Designing a nanobody against the toxin-binding domain of a Hyphomicrobiales antitoxin

The target is an antitoxin of the Xre/MbcA/ParS toxin-binding domain family, from Hyphomicrobiales. Antitoxins of this kind neutralize a partner toxin. The site poses a mixed chemical problem. Much of it is small and apolar, with glycines, alanines and a few leucines offering shallow surface rather than deep pockets. Next to this lies an acidic stretch with exposed backbone that can take part in hydrogen bonds. A binder has to cover the greasy part without wasting the polar part.

The poses and rankings here all come from computation on modelled interfaces; nothing has been tested at the bench, so whether any of these designs binds is unknown.

Target sequence: MFIIPQRTRRHRAEKNQPLTVEESDRAVRLVRVQTLAGDTFDVDKANIWLRRSLAELHGETPLAVAQTETGGRVVETILGKIACGAAA

Starting nanobody sequence: QVKLEESGGGLVQAGGSLRLSCAASGRTFSSYAMGWFRQTPGKERELVAAISRLGLFTHYADSVKGRFTISRDNAKSTVYLQMNSLKPEDTAVYYCAANDLEKGWAYWGPGTQVTVSS

This is the structural model for those sequences.
Amino acid sequence: MFIIPQRTRRHRAEKNQPLTVEESDRAVRLVRVQTLAGDTFDVDKANIWLRRSLAELHGETPLAVAQTETGGRVVETILGKIACGAAA
Amino acid sequence: QVKLEESGGGLVQAGGSLRLSCAASGRTFSSYAMGWFRQTPGKERELVAAISRLGLFTHYADSVKGRFTISRDNAKSTVYLQMNSLKPEDTAVYYCAANDLEKGWAYWGPGTQVTVSS
Repeated sequence: MFIIPQRTRRHRAEKNQPLTVEESDRAVRLVRVQTLAGDTFDVDKANIWLRRSLAELHGETPLAVAQTETGGRVVETILGKIACGAAA
Repeated sequence: QVKLEESGGGLVQAGGSLRLSCAASGRTFSSYAMGWFRQTPGKERELVAAISRLGLFTHYADSVKGRFTISRDNAKSTVYLQMNSLKPEDTAVYYCAANDLEKGWAYWGPGTQVTVSS
């Protein structure tokens, strides 16, 4: 008989509980991605770009991809190339 | 439209330091990514360093990483290139440029000569 390892999980007992570690990490990452997009584009263009389906993301949007840590790093790399004109 | 003018070039000994400045005039300096390019006679301009509109991203050519630092002061409409540990190979005309997302590197200064002696 084998046992699947189980990690201790924090359970929300009530509404208005603090974010879990994972929820906090995602929120910080999304704010960072939005801030970097504003550095790359103006605010209006950044909001449009973040919601646009991109071929380099295989049809996904930057916001959807940034829901994970790995996806967030991909989005930041794309933004940095655009922001500095180095994508040539 | 932005007008650019470099300053701070000159002659310096190998191993020395120099700081280039690029003053921008015209509207909306903070709307542009900025870059420093360099060119030696007979060769194409090469990107040395670039900085995003608010300074959150920087990029450096491999040949200058760890020696050069790009920065900007949007309140003064100025971009800088701090050049340390200079080598004779860094001798070139250095150009400040502004990047328009639609037009690319569309605005250029007249350039400033940097000469590094052995």

Binder residues are numbered sequentially along the chain shown, not by an antibody scheme. In the starting model, CDR2 does most of the work. The binder's F57 lies against the target's L36, L79, G80 and A83. R53 hydrogen-bonds to the backbone of G38, D39 and F41, S52 hydrogen-bonds to D39, and the backbones of R53, L54 and L56 also hydrogen-bond to D39. A50 and H59 rest against C84. CDR3 adds L101 against F41 and W105 against G85. This design is the first reference.

1. The first variant carries L54S, L101G and K103G. It ranks far worse than the reference, so the starting design stays in place. In the reference, L54 in CDR2 contacts D39 through both its side chain and its backbone, L101 in CDR3 covers F41, and K103 has no lasting contact with the target. The model gives no trustworthy pose for the variant, so its new contacts cannot be read. Two replacements remove apolar side chains that touch the target, which probably hurts, but the three effects cannot be separated.

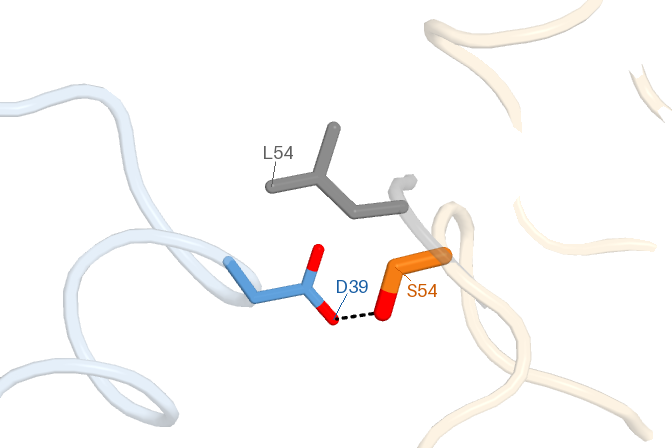
L54S in close-up, with the old side chain in gray, the new one in orange and the target's D39 in blue. Only one of the repeated predictions is pictured each time, with dashes for its possible hydrogen bonds; the description keeps to bonds found in a majority of the models.

2. The next variant joins I51F, S52L and L101P, and is computed to be strongly unfavorable; the reference does not change. I51, in CDR2, only grazes C84. Its neighbor S52 hydrogen-bonds to D39 and rests against A83, while L101 covers F41. Again no reliable pose emerges. S52L swaps a small polar side chain for an apolar one that cannot hydrogen-bond to D39, a likely part of the loss, though the other two replacements may matter as much.

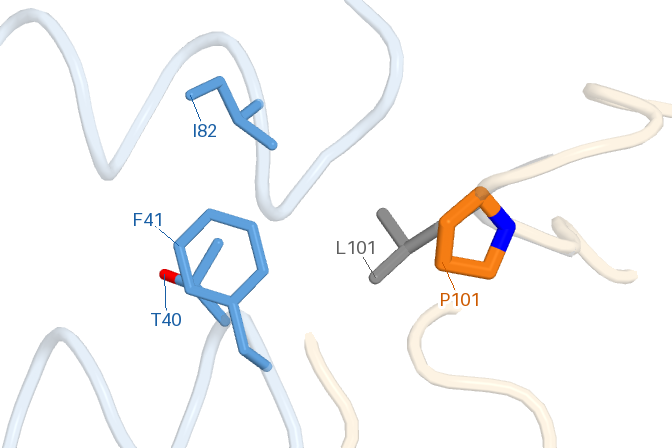
L101P laid onto the earlier design's pose, with the target's T40, F41 and I82.

3. N99Y is tried alone. It ranks far worse, and the starting design remains the reference. N99 sits in CDR3, where it makes only slight contact with the target's G85. Tyrosine could in principle offer this glycine a broader aromatic surface, but the model does not settle on a dependable pose. Tyrosine is much larger than asparagine, and the starting arrangement may not accommodate it; this is a tentative reading, since the contacts themselves do not show the cause.

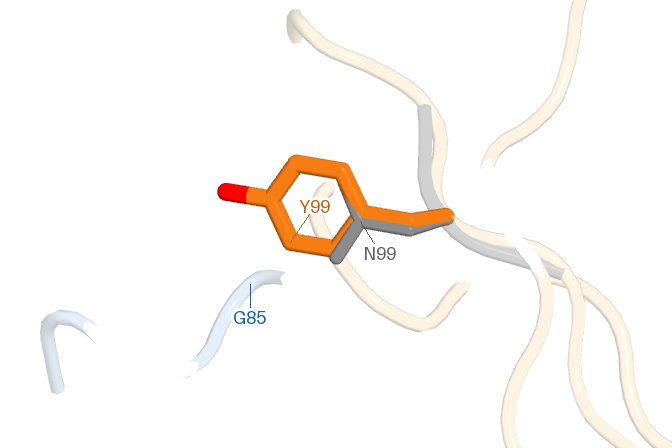
N99Y laid onto the earlier design's pose, beside the target's G85.

4. L54P, F57Y and L101Y come together in this variant. It ranks worse than the reference, which is kept. L54 and L101 hold the contacts with D39 and F41 already described, and F57 covers the apolar patch of L36, L79, G80 and A83. F57Y keeps the aromatic ring but adds a polar hydroxyl, while L54P puts a rigid residue where the backbone hydrogen-bonds to D39. That rigidity may be costly, but with the pose uncertain no single replacement can be blamed.

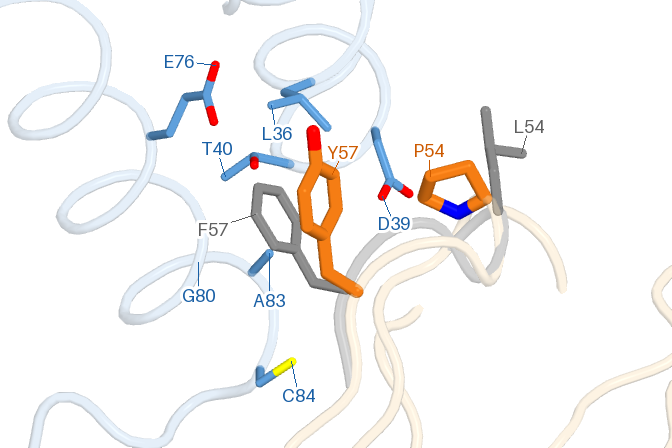
F57Y and L54P laid onto the earlier design's pose, with target residues including L36, D39, G80 and A83.

5. R53K, F57Q and N99Y are combined next. The variant ranks better and becomes the new reference. Q57 gives up the contact with L79 but still rests against L36 and A83, and it now hydrogen-bonds to the backbone of L36 and G80 and to D39 and T40. K53 keeps a hydrogen bond to the backbone of F41 and lies against D39, losing the other hydrogen bonds that R53 made. Y99 now rests on G85, and the binder's L47 and H59 gain contact with A87. A plausible reason for the gain is that glutamine is polar enough to use the hydrogen-bonding groups around the apolar patch. The three replacements are not separated, however, and N99Y is unfavorable by itself in the starting design, so its value seems to depend on its surroundings.

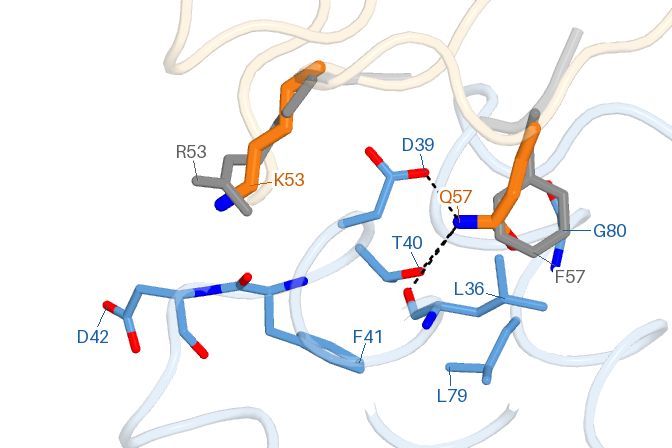
F57Q and R53K, with target residues including L36, D39, T40, F41 and G80.

6. This variant makes I51L, L56I and Y99I on the new reference. It is computed to be far less favorable, and the reference holds. I51 grazes A83 and C84, L56 lies against L36 and D39, and Y99 covers G85. The first two replacements merely exchange one branched apolar side chain for another, whereas Y99I removes an aromatic ring. That last change is the most drastic chemically, but the pose is not reliable and the trial does not isolate it.

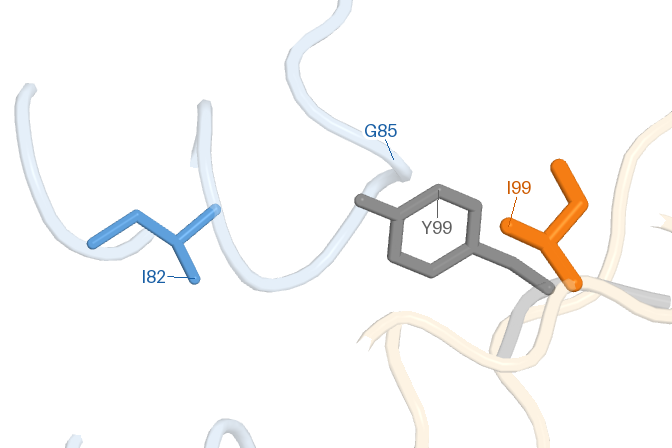
Y99I laid onto the earlier design's pose, with the target's I82 and G85.

7. G55Y, Q57H and T58G are made together in CDR2. The variant ranks worse, so the reference carries on. G55 slightly touches D39, T58 slightly touches C84, and Q57 holds its network of hydrogen bonds with L36, G80, D39 and T40. In the variant the binder adopts a different pose: H57 just reaches the target's R51, and neither Y55 nor G58 keeps a lasting contact. Losing the glutamine's polar contacts probably contributes, but the bulky Y55 and the flexible G58 may also drive the change.

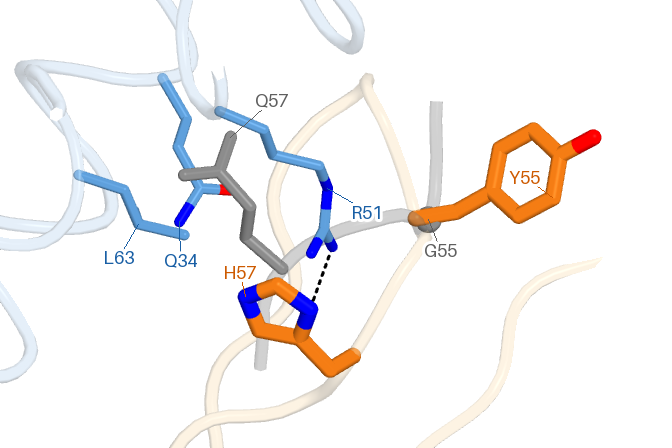
Q57H and G55Y, with the old binder laid onto the new pose and the target's Q34, R51 and L63.

8. M34L is a single replacement in CDR1. It ranks far better and becomes the reference. Neither M34 nor L34 has a lasting contact with the target, so the effect must be indirect. The nearby changes are mixed: L47 and H59 move from A87 to A86, while S52 loses its contact with A83 and K53 its hydrogen bond to the backbone of F41. These contacts do not explain so large a gain. Leucine and methionine are both apolar and similar in size, so a subtle effect within the binder is possible but not demonstrated.

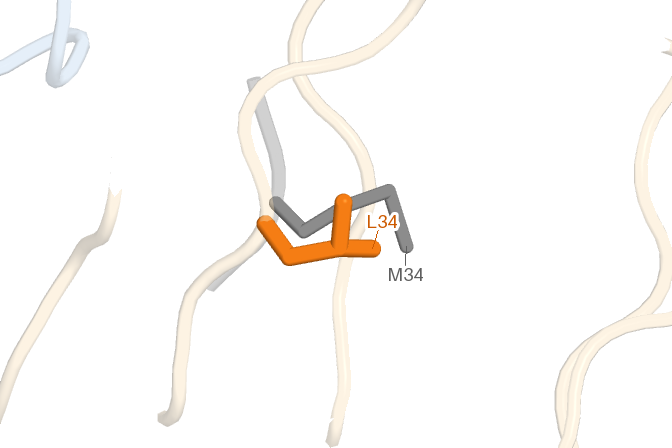
M34L, with no target residue close enough to be drawn.

9. Q57F puts the starting design's phenylalanine back into the current reference. It ranks far worse, and Q57 is retained. F57 again covers L36, L79, G80 and A83, S52 regains A83, and K53 regains hydrogen bonds to D39 and to the backbone of F41. What disappears is the set of hydrogen bonds that Q57 makes to D39, T40 and the backbone of L36 and G80. Because this replacement stands alone, it is a clear comparison: here, the apolar ring apparently cannot make up for the lost polar contacts.

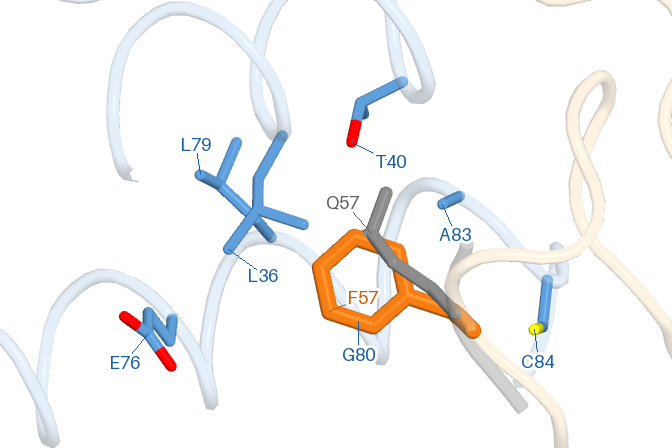
Q57F, with target residues including L36, T40, L79, G80 and A83.

10. S52F is also made alone. It is computed to be strongly unfavorable, leaving the reference as it was. In the reference S52 hydrogen-bonds to D39. Phenylalanine cannot do that, and it is far larger. Either property could explain the loss; the uncertain pose does not tell them apart.

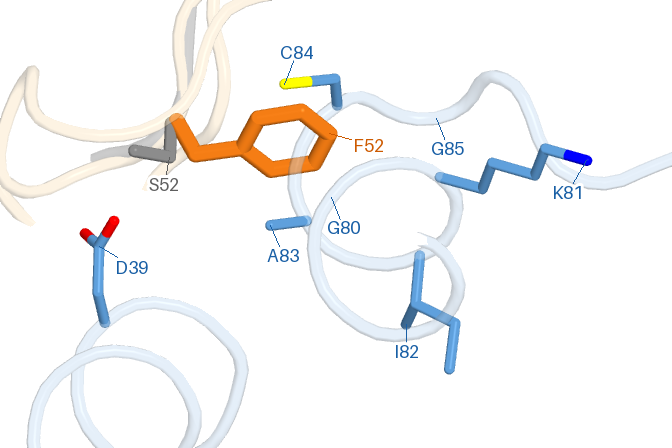
S52F laid onto the earlier design's pose, with target residues including D39, I82, A83 and C84.

11. S52P tests the same position with a smaller side chain. This variant too ranks far worse, and S52 stays. Proline is much less bulky than phenylalanine but equally lacks the serine hydroxyl, so size alone is unlikely to account for both results. Losing the polar contact with D39 is the simplest shared reason, though proline also stiffens the loop and no dependable pose is available.

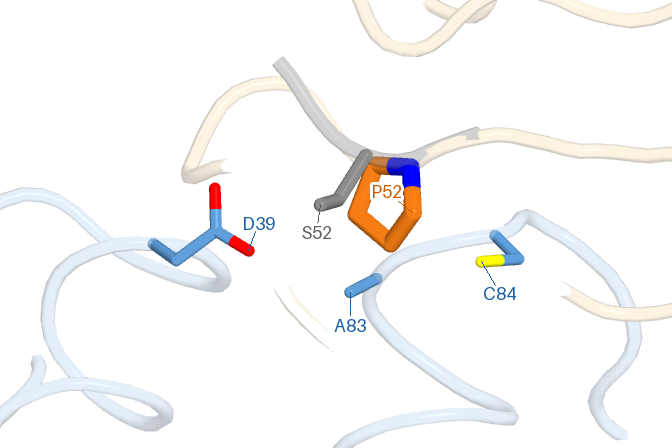
S52P laid onto the earlier design's pose, with the target's D39, A83 and C84.

12. Q57R keeps a long polar side chain at position 57 but adds a positive charge. It ranks far worse, and the reference keeps its glutamine. With D39 nearby, a positive charge might look attractive, yet the model finds no reliable pose. Arginine is larger than glutamine and has to bury its charge against L36, G80 and A83, a likely penalty.

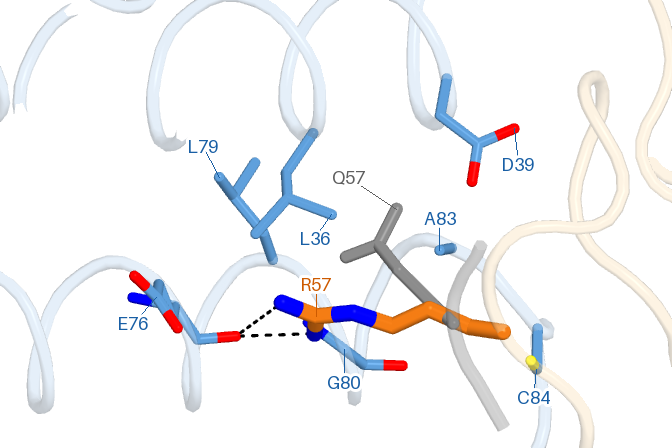
Q57R, with target residues including L36, D39, E76, G80 and A83.

13. K53Q, L54M and L101I are combined. The result is computed to be far less favorable, so the reference is unchanged. K53 lies against D39, L54 meets D39 through side chain and backbone, and L101 covers F41. K53Q removes a positive charge beside an acidic residue, which may weaken the match. The other two replacements keep apolar character but alter shape, and with no settled pose the loss cannot be divided among them.

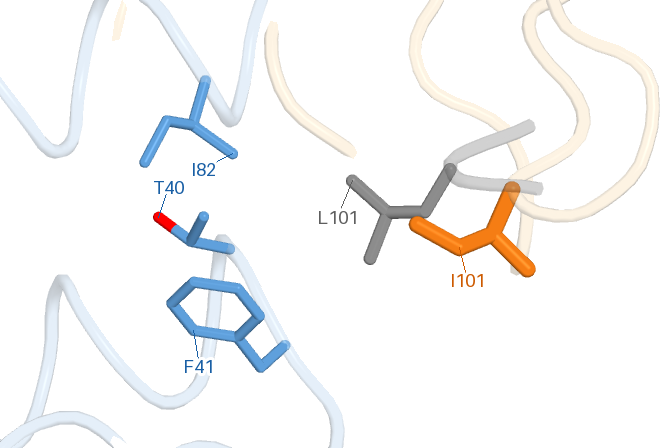
L101I laid onto the earlier design's pose, with the target's T40, F41 and I82.

14. Y99H is a lone replacement in CDR3. It ranks far worse, and Y99 is kept. H99 still rests against G85, so that contact alone does not secure a good ranking. The whole pose shifts, however, and L47 and H59 lose their contact with A86. Histidine is smaller and more polar than tyrosine, and may support the surrounding arrangement less well.

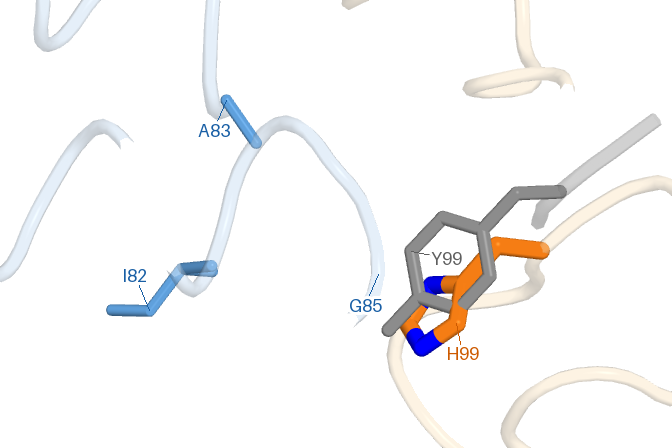
Y99H, with the target's I82, A83 and G85.

15. A33L, S52P and Y99K are made together. The variant ranks far worse than the reference, which remains. A33, in CDR1, only brushes A83; S52 hydrogen-bonds to D39, and Y99 covers G85. S52P is already unfavorable by itself in this same reference, so it is a sufficient explanation. Y99K also trades an aromatic ring for a flexible charged chain, but what it and A33L add cannot be judged.

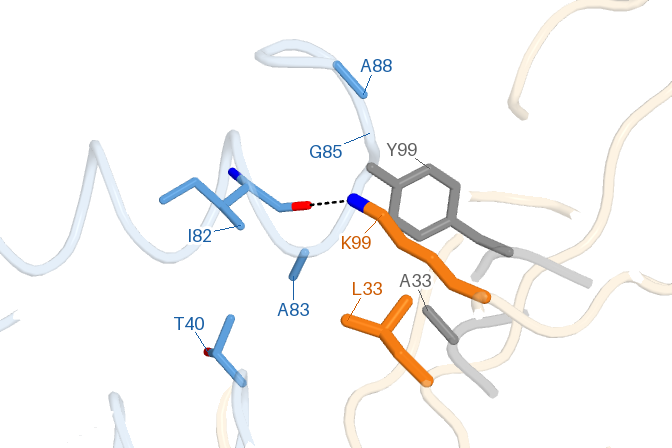
Y99K and A33L, with target residues including T40, I82, A83 and G85.

16. T58F, at the edge of CDR2, is made alone. It ranks better and becomes the reference. Both T58 and F58 make only slight contact with C84, so the contacts do not account for the improvement. Phenylalanine brings more apolar surface, which may help indirectly, but that remains a guess.

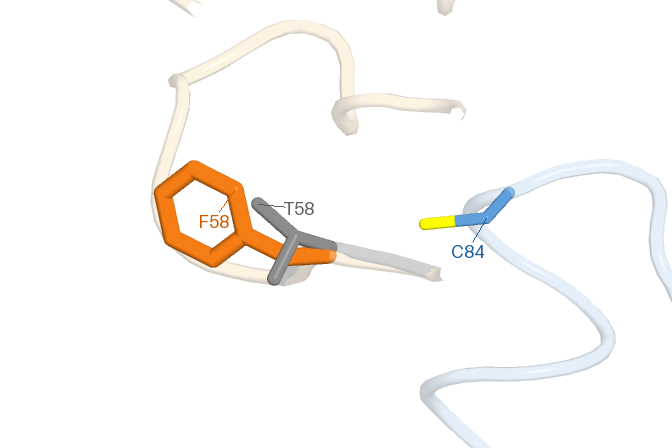
T58F, with the target's C84.

17. L54I, G55L and Y99W are combined on this reference. The variant is computed to be strongly unfavorable, and the reference stands. L54 contacts D39, G55 slightly touches it, and Y99 covers G85. Tryptophan preserves aromaticity but is bulkier than tyrosine, while G55L fills a position that had no side chain. Crowding is a reasonable suspicion, but the pose is unreliable and the replacements are not separated.

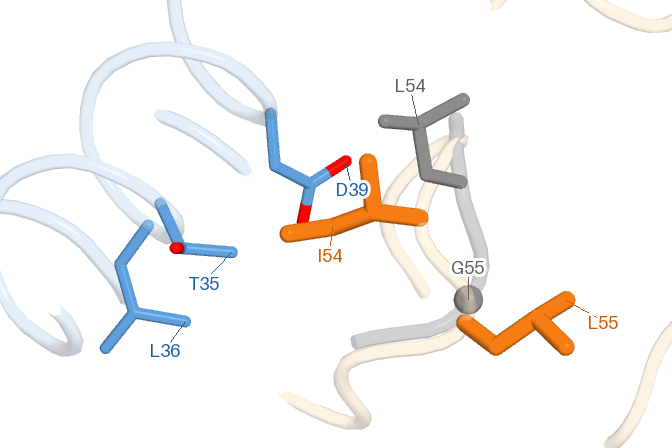
L54I and G55L laid onto the earlier design's pose, with the target's T35, L36 and D39.

The best design overall therefore carries M34L, R53K, F57Q, T58F and N99Y, and it ranks far better than the starting nanobody. Its modelled interface is a confident one.

Final nanobody sequence: QVKLEESGGGLVQAGGSLRLSCAASGRTFSSYALGWFRQTPGKERELVAAISKLGLQFHYADSVKGRFTISRDNAKSTVYLQMNSLKPEDTAVYYCAAYDLEKGWAYWGPGTQVTVSS

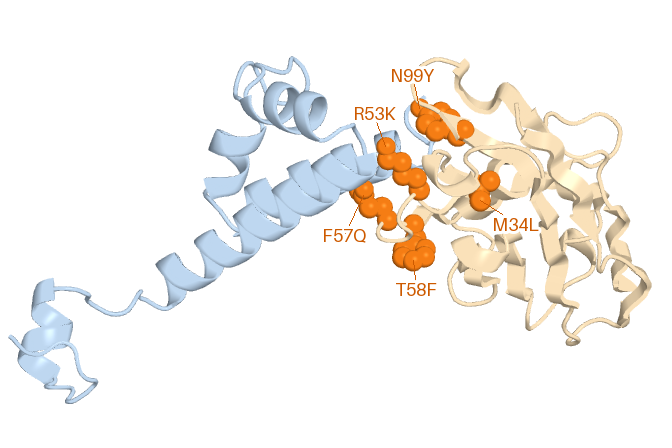
The whole final complex, with the target in pale blue, the binder in pale orange and the side chains that differ from the start as orange spheres.

What this target wants, as far as the predictions show, is a CDR2 that is polar at chosen points and apolar around them. Position 57 is the clearest case. Glutamine both covers L36, G80 and A83 and hydrogen-bonds around them, whereas phenylalanine and arginine each fail alone in its place. Position 52 favors serine, small and able to hydrogen-bond to D39; phenylalanine and proline are both unfavorable there by themselves.

Other lessons are softer. Position 53 lies beside D39, and lysine is the residue carried forward, though it has never been tested apart from other replacements. Leucine is kept at 54 and 101, against D39 and F41; every variant that changes either one ranks lower, but always in company. Tyrosine at 99 suits G85 in the later designs, where histidine alone is unfavorable, yet it fails alone in the starting design, so it should be judged with its neighbors. A50, H59 and W105 complete the contacts with C84, A86 and G85, and L47 adds to A86; none of these four has been varied.

The predictions also favor L34 and F58, whose benefit the target contacts do not explain. It is therefore worth testing positions beyond the direct interface, one at a time. The main things to avoid are an apolar or charged replacement for Q57, the loss of the S52 hydroxyl, and several simultaneous changes to residues that already hold the site.